Antibody Fv design against an HPr family phosphocarrier protein

Target, HPr family phosphocarrier protein from Coprococcus catus: MISAQVTIHTPHGLHLRPAGELAEEALKYRCRVSLAHGDKEISAKSLLGILSLCIRQDTEITVVCDGMDEQEALEGMVQFIEHL

Starting Fv, numbered sequentially along each chain: VH: DVQLQESGPSLVKPSQTLSLTCSVTGDSITRRSWSWIRKFPGNRLEYMGFVENNGKAYYNPSLKSRISITRDTSKNQYYLDLNSVTTEDTATYYCANRQGDYWGQGTLVTVSA VL: DIVLTQSPATLSVTPGNSVSLSCRASQSVLIFLHWYQQKSHESPRLLIKYATTLVSGIPSRFSGSGSGTDFTLSINSVETEDFGMYFCQQLYQKIPTFGGGTKLEIK

Predicted structure:
Amino acid sequence: MISAQVTIHTPHGLHLRPAGELAEEALKYRCRVSLAHGDKEISAKSLLGILSLCIRQDTEITVVCDGMDEQEALEGMVQFIEHL
Amino acid sequence: DVQLQESGPSLVKPSQTLSLTCSVTGDSITRRSWSWIRKFPGNRLEYMGFVENNGKAYYNPSLKSRISITRDTSKNQYYLDLNSVTTEDTATYYCANRQGDYWGQGTLVTVSA
Amino acid sequence: DIVLTQSPATLSVTPGNSVSLSCRASQSVLIFLHWYQQKSHESPRLLIKYATTLVSGIPSRFSGSGSGTDFTLSINSVETEDFGMYFCQQLYQKIPTFGGGTKLEIK
């Protein structure tokens, strides 16, 4: 299990469109991919889960990856979020 | 736009506790993780620790028994307490967010008898 | 613990020439490496995040490369305002430690 922090820069945070794109990216990986903020942690593969975090612009989140491809997943998710 | 400002004493006696405040403006401190970093004479940087957006703190193992990082979300401030200081703790102290986008101007703290 | 070794410790360069600064990690940090510049009497300034991503507002003469254990900061056509200290920082571990730095000075 590995994790990294990354900042959400999209103008309206993780609203429907970027949340959907993020979930699609997470689905490329076999391991569990989670997003954490505050006391909440949800699956990054769940659109409704991502939306439930209510992440606004300039909010720092933690990406958590746990499984066989966790290193690829963490790198891919962080790079995806940085270019979202 | 996020701005950080360190405040506290510039001179501390050995064996005392060094206490610093970082005042954050331009956003809520609950959105990010916030760090204390120091620069020694000779241009060496040491990452001291950080507090996460949920309030949990993590410390450099070299400082673990002496350091405390806390915050007050109602004042939008976070704090450094470093116990039992010696002259080797003389440094410029910075507050910054953990990702490194925003830094305070730094404050020189001298530990001297 | 992950040790970051920066080399050279001091690099003398004539303005207009290009340079490369090295940061080597004792074990892989993936892409989780940032580069900072610190000029005299200033706070550190983030130049490169995640090994290769140029921070908005940083001149394009700065670039980062590498992944895993070997990382390079490149400066094409060094300008007089570029002199100062350069630090790498790993963010792979919980505590994001710094390298020892490289001093870039005028030749």
């Amino acid at each position: 299990m590995i994790s990294a922090q990354v900042t959400i820069h999209t103008p309206h945070g993780l609203h429907l469109r970027p949340a959907g794109e993020l979930a699609e990216e997470a689905l490329k990986y076999r391991c569990r991919v989670s997003l954490a903020h505050g006391d909440k942690e949800i699956s990054a593969k769940s659109l409704l889960g991502i939306l439930s975090l209510c992440i606004r612009q300039d909010t720092e989140i933690t990406v958590v990856c746990d499984g066989m491809d966790e290193q690829e997943a963490l790198e891919g998710m962080v790079q995806f979020i940085e270019h979202l | 736009d996020v701005q950080l400002q360190e405040s506290g004493p510039s001179l501390v006696k050995p064996s005392q506790t060094l206490s610093l405040t970082c005042s954050v403006t331009g956003d809520s401190i609950t959105r990010r993780s916030w760090s204390w970093i120091r620069k020694f004479p000779g241009n060496r940087l040491e990452y001291m620790g950080f507090v996460e957006n949920n309030g949990k703190a993590y410390y450099n193992p070299s400082l673990k028994s002496r350091i405390s990082i806390t915050r007050d979300t109602s004042k939008n401030q976070y704090y450094l307490d470093l116990n039992s200081v010696t002259t080797e703790d003389t440094a410029t102290y910075y507050c910054a967010n953990r990702q490194g986008d925003y830094w305070g101007q730094g404050t020189l703290v001298t530990v001297s008898a | 613990d992950i040790v970051l070794t920066q080399s050279p410790a001091t690099l003398s360069v004539t303005p207009g020439n290009s340079v490369s600064l090295s940061c080597r990690a004792s074990q892989s940090v993936l892409i989780f490496l940032h580069w900072y510049q610190q000029k005299s009497h200033e706070s550190p300034r983030l130049l490169i995040k995640y090994a290769t991503t140029l921070v908005s507002g940083i001149p394009s003469r700065f670039s980062g490369s590498g992944s895993g254990t070997d990382f390079t900061l490149s400066i094409n056509s060094v300008e007089t305002e570029d002199f100062g200290m350069y630090f790498c920082q790993q963010l792979y571990q919980k505590i994001p430690t710094f390298g020892g730095g490289t001093k870039l000075e005028i030749k």

All structures and outcomes here are computed, with a model's rating of each predicted interface standing in for an assay.

The first candidate is light-chain Y50→K in CDR-L2, and predicted affinity is far lower. In the baseline, the tyrosine lies against target helix residues V78 and E82 and hydrogen-bonds to the backbone of target Q5. With lysine, the model cannot place the binder reliably. A flexible, charged chain is probably a poor substitute for a broad ring over valine.

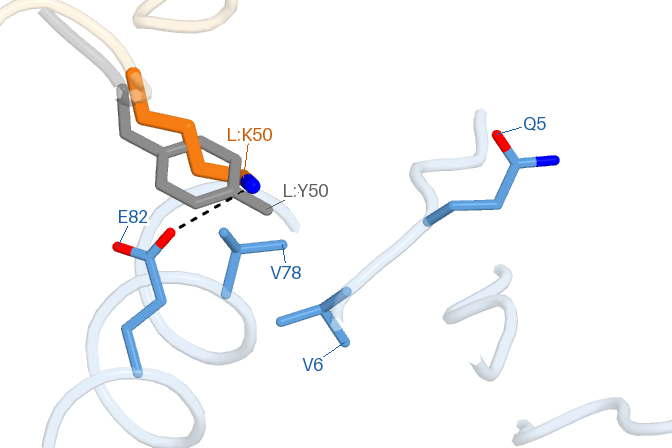
Light-chain Y50→K near target Q5, V6, V78 and E82, with the old side chain gray, the new one orange and target residues blue. Throughout, dashed lines are the polar contacts of just the one model drawn; the discussion ignores those that don't recur across predictions.

Light-chain F32→P in CDR-L1 is also predicted to impair binding severely. The phenylalanine covers a hydrophobic patch formed by target A4, L74 and V78, while the proline variant yields no dependable binding geometry. Proline lacks the reach to cover that patch and may also distort the loop.

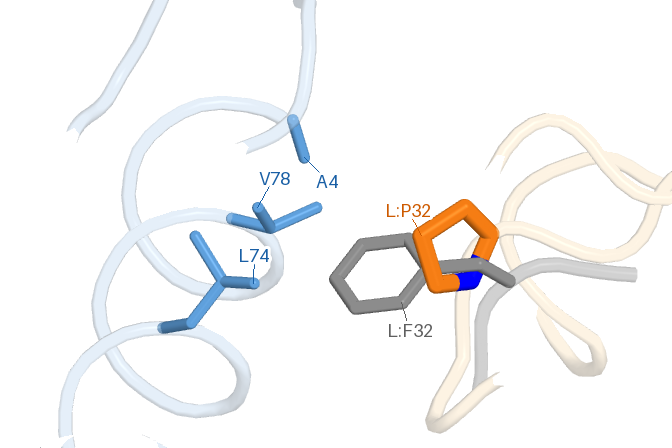
Light-chain F32→P with target A4, L74 and V78.

With light-chain L30→N in CDR-L1, predicted affinity decreases. Leucine rests against target helix residues Q71 and E75. Asparagine instead hydrogen-bonds to the side chain and backbone of Q71, and light-chain Y92 gains a bond to the same residue. Meanwhile, heavy-chain R31 stops packing against target R56, and heavy-chain N53 loses its bond to target H37. The new polar contacts apparently do not repay these losses.

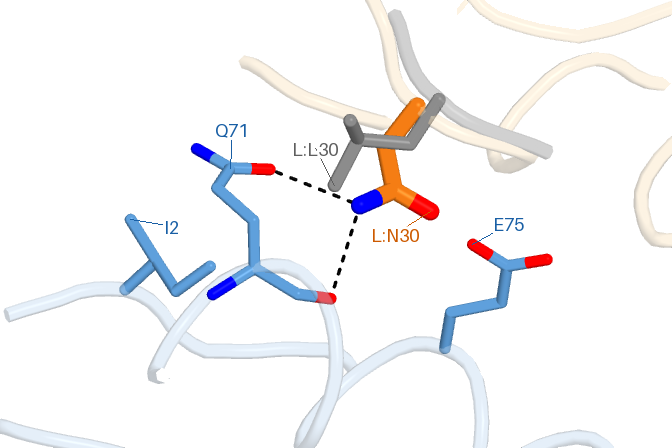
Light-chain L30→N with target I2, Q71 and E75.

Next door, light-chain I31→K is computed to be strongly unfavorable. Isoleucine sits against target E75 and Q79, whereas lysine only grazes E75 and forms no salt bridge. The hydrogen bond from heavy-chain S33 to target Q5 also disappears. Despite the nearby acid, this site seems to favor nonpolar bulk over a complementary charge.

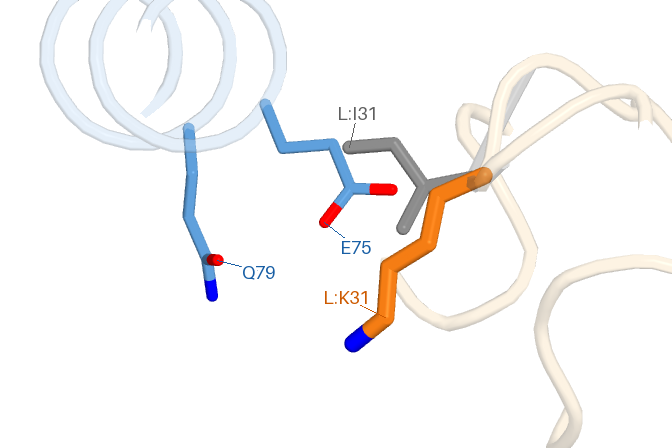
Light-chain I31→K with target E75 and Q79.

Light-chain Y50→F leaves predicted affinity about the same, and the baseline keeps tyrosine. Removing the hydroxyl removes the bond to the target Q5 backbone, but the ring still lies against target V78 and E82 and now meets V6 too. This suggests that the ring matters more than the hydrogen bond.

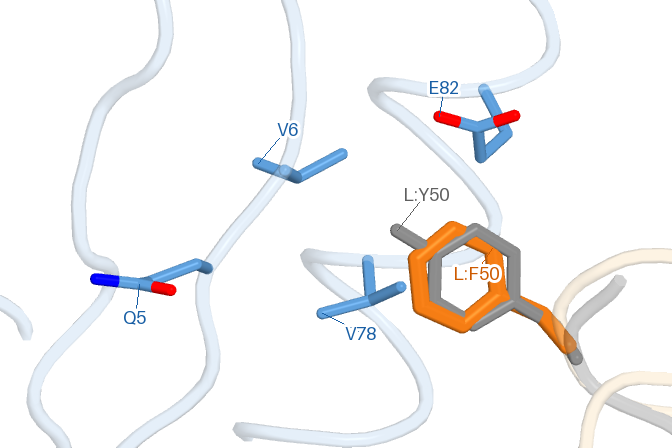
Light-chain Y50→F with target Q5, V6, V78 and E82.

The framework edit light-chain K49→A is predicted to impair binding. Lysine lies against target E82 and forms a salt bridge with it, while the short, neutral alanine makes no lasting contact with the target. Losing that charge pair and its packing is the likely cost, even though the position lies outside the CDRs.

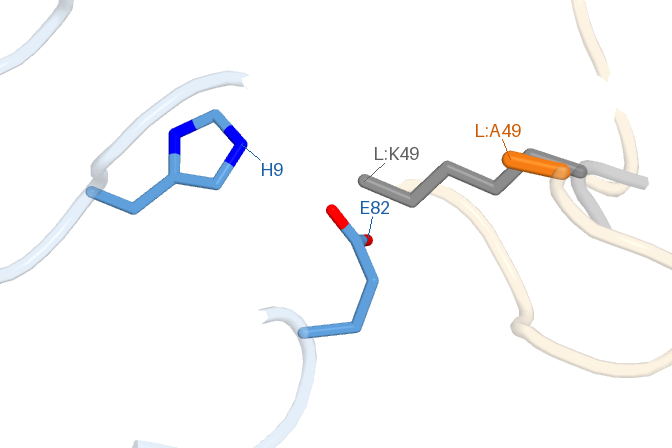
Light-chain K49→A with target H9 and E82.

Light-chain Y50→R is inferior by the score. Arginine retains contact with target V78 and forms a salt bridge to target E82, but gives up the tyrosine's packing against E82 and its bond to the target Q5 backbone. Since phenylalanine is tolerated and both basic residues fare worse, an aromatic ring appears more useful here than a positive charge.

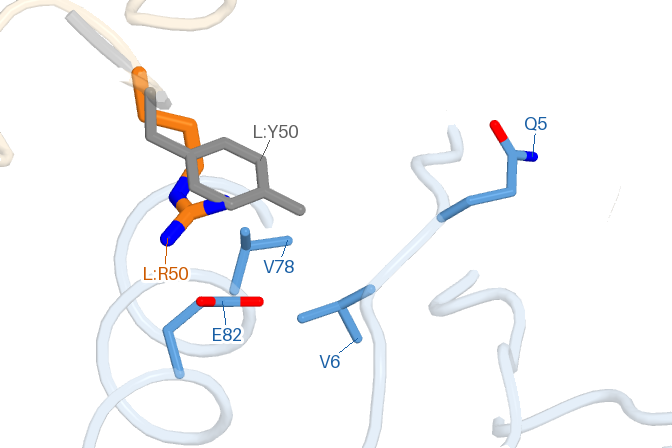
Light-chain Y50→R with target Q5, V6, V78 and E82.

For heavy-chain S33→K + light-chain L30→V, predicted affinity is much lower. The serine, in CDR-H1, hydrogen-bonds to target Q5 and E60 and also binds E60 through its own backbone, while the leucine contacts target Q71 and E75. The double variant has no reliable modelled arrangement. Lysine may crowd a tight polar site and valine may be too short, but the two effects cannot be separated.

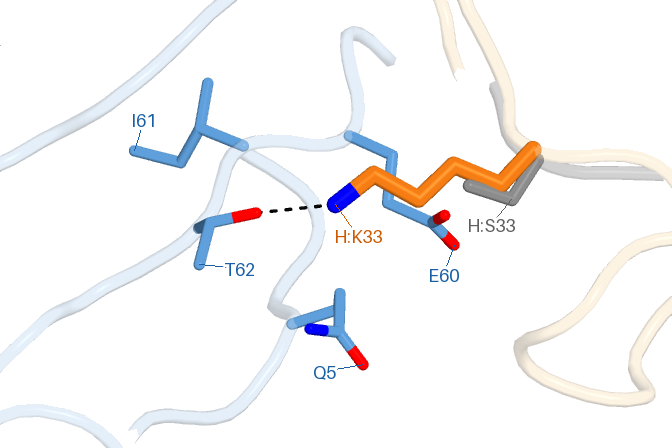
Heavy-chain S33→K with target Q5, E60, I61 and T62.

Light-chain L30→F is predicted to impair binding sharply. Phenylalanine contacts target Q71 and E75, just as leucine does, so the local contacts do not explain the drop. Elsewhere, target Q5 loses its hydrogen bond with heavy-chain S33 and its packing with heavy-chain R98. The larger ring may shift how the whole Fv sits.

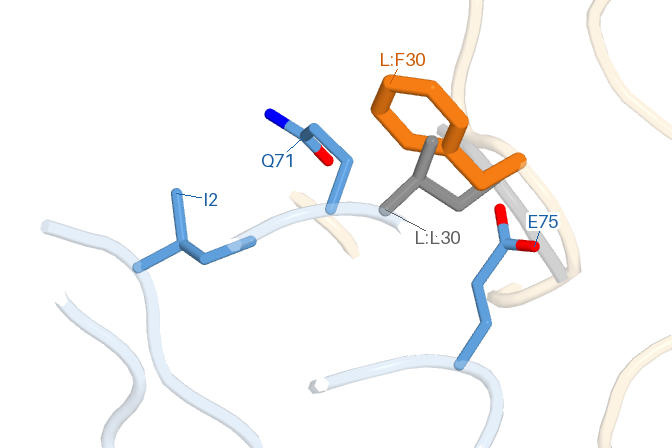
Light-chain L30→F with target I2, Q71 and E75.

Heavy-chain E52→D in CDR-H2 is computed to be unfavorable. Glutamate only brushes target Q5, and the shorter aspartate has no consistent target contact. Heavy-chain N54 gains a hydrogen bond to the target G38 backbone, but heavy-chain R98 stops packing against Q5. The glutamate may help organize the residues around Q5.

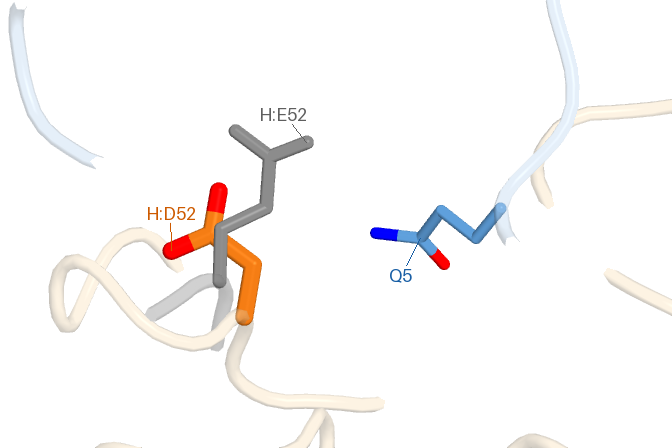
Heavy-chain E52→D with target Q5.

With light-chain Y92→L in CDR-L3, predicted affinity is higher, and this candidate becomes the baseline. Tyrosine has only glancing contact with target I2 and Q71, and leucine has similarly faint contact with target S3 and L74. A smaller nonpolar side chain may fit better beside the hydrophobic patch, though such light contacts leave the gain largely unexplained.

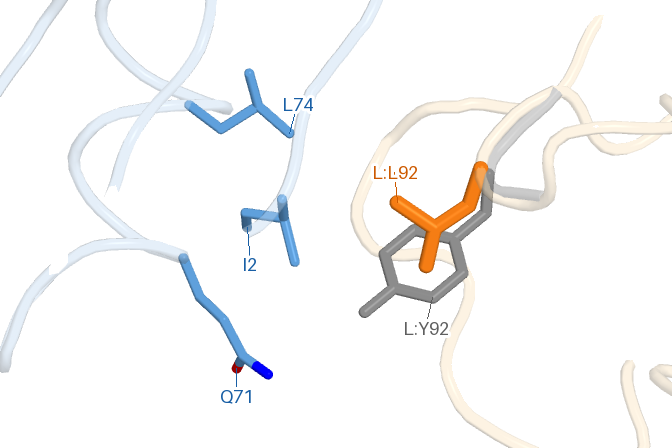
Light-chain Y92→L with target I2, Q71 and L74.

Heavy-chain R31→K + heavy-chain Y58→D is predicted to improve binding, and both edits join the baseline. In CDR-H1, the arginine lies against the like-charged target R56 and hydrogen-bonds to target T59. Lysine bonds to the target Q57 backbone instead and preserves the backbone-to-backbone bond with target E60. Heavy-chain position 58, in CDR-H2, has no persistent target contact before or after. Heavy-chain N53 gains packing against target H37, while heavy-chain S33 and Q99 lose their hydrogen bonds to target Q5. Reduced repulsion from R56 is plausible, but neither edit can be credited alone.

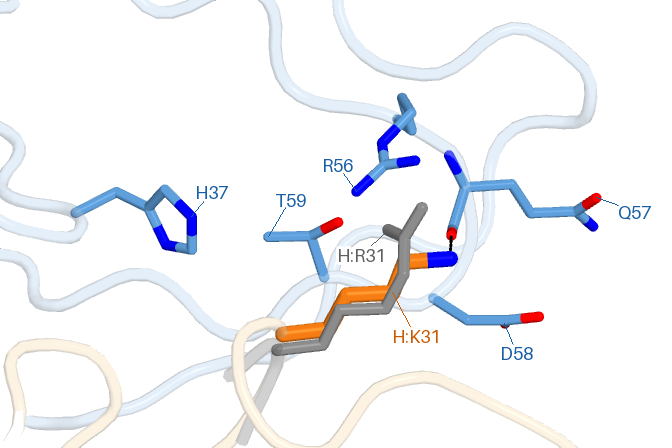
Heavy-chain R31→K with target H37, R56, Q57, D58 and T59.

Predicted affinity decreases with light-chain I31→V. Valine, one carbon smaller, still contacts target E75 but no longer reaches target Q79. Together with the lysine result, this suggests that the position needs a nonpolar side chain large enough to span both helix residues.

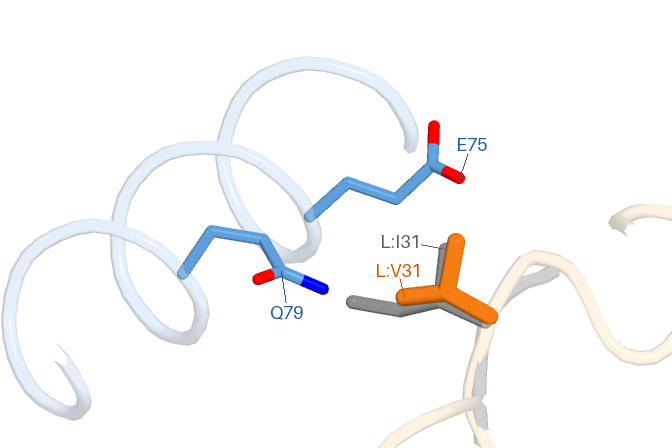
Light-chain I31→V with target E75 and Q79.

Heavy-chain D101→E in CDR-H3 is computed to be roughly neutral and is not carried forward. Aspartate makes no regular contact with the target, whereas the longer glutamate hydrogen-bonds to target T7 and H9. Heavy-chain Q99 also regains its bond to the target Q5 backbone. The added bonds may merely replace similar ones with water.

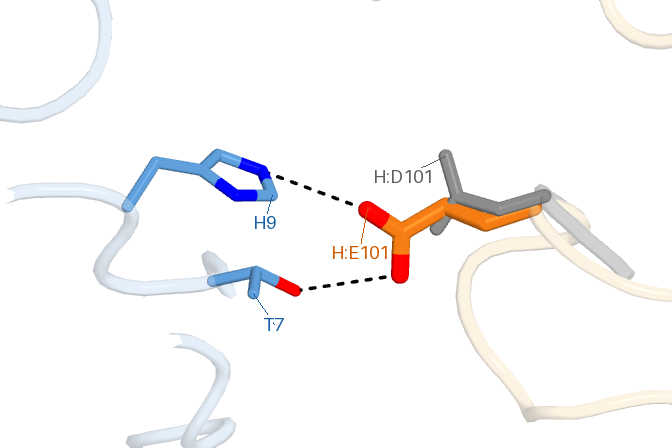
Heavy-chain D101→E with target T7 and H9.

For heavy-chain K31→H, predicted affinity is lower. Histidine keeps the backbone pairing with target E60 but trades the bond to the target Q57 backbone for one to target R56. Heavy-chain N53 also loses its packing against target H37. Lysine's flexible reach may suit this loop better, and removing the positive charge is evidently not enough to help.

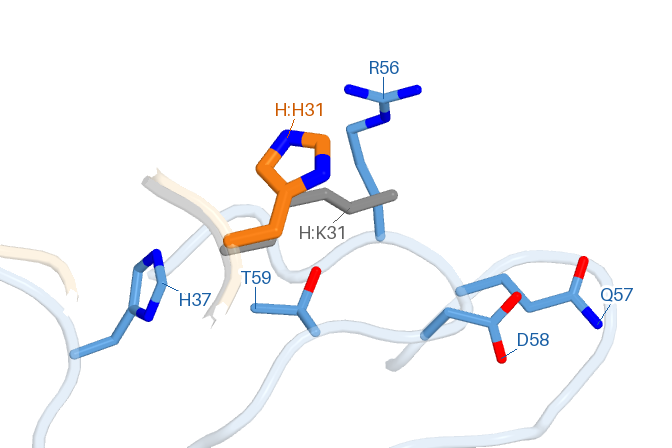
Heavy-chain K31→H with target H37, R56, Q57, D58 and T59.

Heavy-chain R32→E in CDR-H1 is inferior by the score. Arginine hydrogen-bonds to the target D58 backbone and lies against target D58 and E60. Glutamate retains only the E60 contact, putting two negative charges together, which probably contributes to the loss. Heavy-chain Q99 swaps packing on target Q5 for a bond to its backbone. Packing is also lost between heavy-chain N53 and target H37, and between light-chain F32 and target E75.

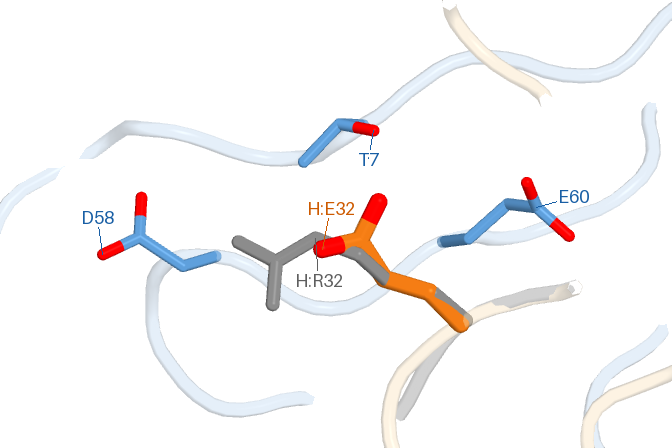
Heavy-chain R32→E with target T7, D58 and E60.

Light-chain Q93→G in CDR-L3 is computed to be favorable and enters the baseline. Neither residue makes sustained contact with the target, so contacts do not account for the gain. Glycine may allow the loop a more comfortable backbone conformation.

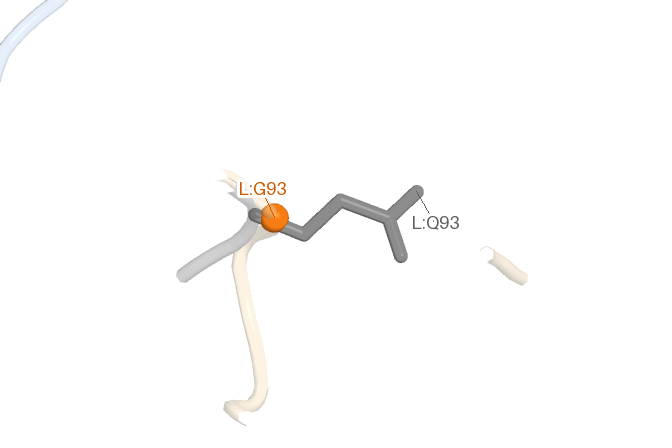
Light-chain Q93→G, with no target residue near enough to be drawn.

The best design carries heavy-chain R31→K + Y58→D and light-chain Y92→L + Q93→G. Its interface is confidently modelled, and its predicted affinity is far higher than that of the starting Fv.

Final Fv: VH: DVQLQESGPSLVKPSQTLSLTCSVTGDSITKRSWSWIRKFPGNRLEYMGFVENNGKADYNPSLKSRISITRDTSKNQYYLDLNSVTTEDTATYYCANRQGDYWGQGTLVTVSA VL: DIVLTQSPATLSVTPGNSVSLSCRASQSVLIFLHWYQQKSHESPRLLIKYATTLVSGIPSRFSGSGSGTDFTLSINSVETEDFGMYFCQQLLGKIPTFGGGTKLEIK

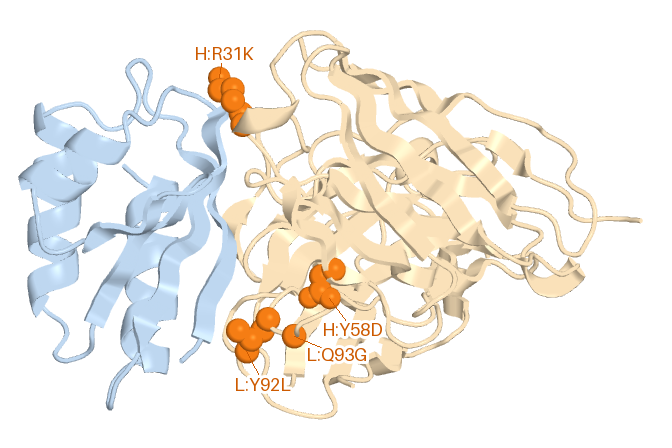
The final complex, with the target pale blue, the binder pale orange and side chains that differ from the start as orange spheres.

Against the target's helix, the predictions favor well-fitted nonpolar side chains. Light-chain F32 covers target A4, L74, E75 and V78, and light-chain position 50 needs an aromatic ring, tyrosine or phenylalanine, over target V78 and E82. Light-chain L30 suits target Q71 and E75, while light-chain I31 spans target E75 and Q79. The useful charge on this side is light-chain K49, paired with target E82.

Along the target's strands and loops, the predictions favor polar contacts. Heavy-chain K31 and R32 bind the backbone of target Q57, D58 and E60, although K31 still sits near the like-charged target R56 in the final model. The small heavy-chain S33 bonds to target E60. Heavy-chain N53 and N54 meet target H37 and G38, and heavy-chain R98 and Q99 hold target Q5. At the margin, light-chain L92 and G93 are favored for reasons the contacts leave open.

The predictions argue against basic residues at light-chain 31 or 50, proline at light-chain 32, and removing the lysine at light-chain 49. They also disfavor a polar or bulkier replacement for light-chain L30, shortening light-chain I31 or heavy-chain E52, histidine at heavy-chain 31, and an acid at heavy-chain 32 facing target E60. Extra hydrogen bonds or salt bridges do not by themselves raise predicted affinity, particularly when they displace existing packing.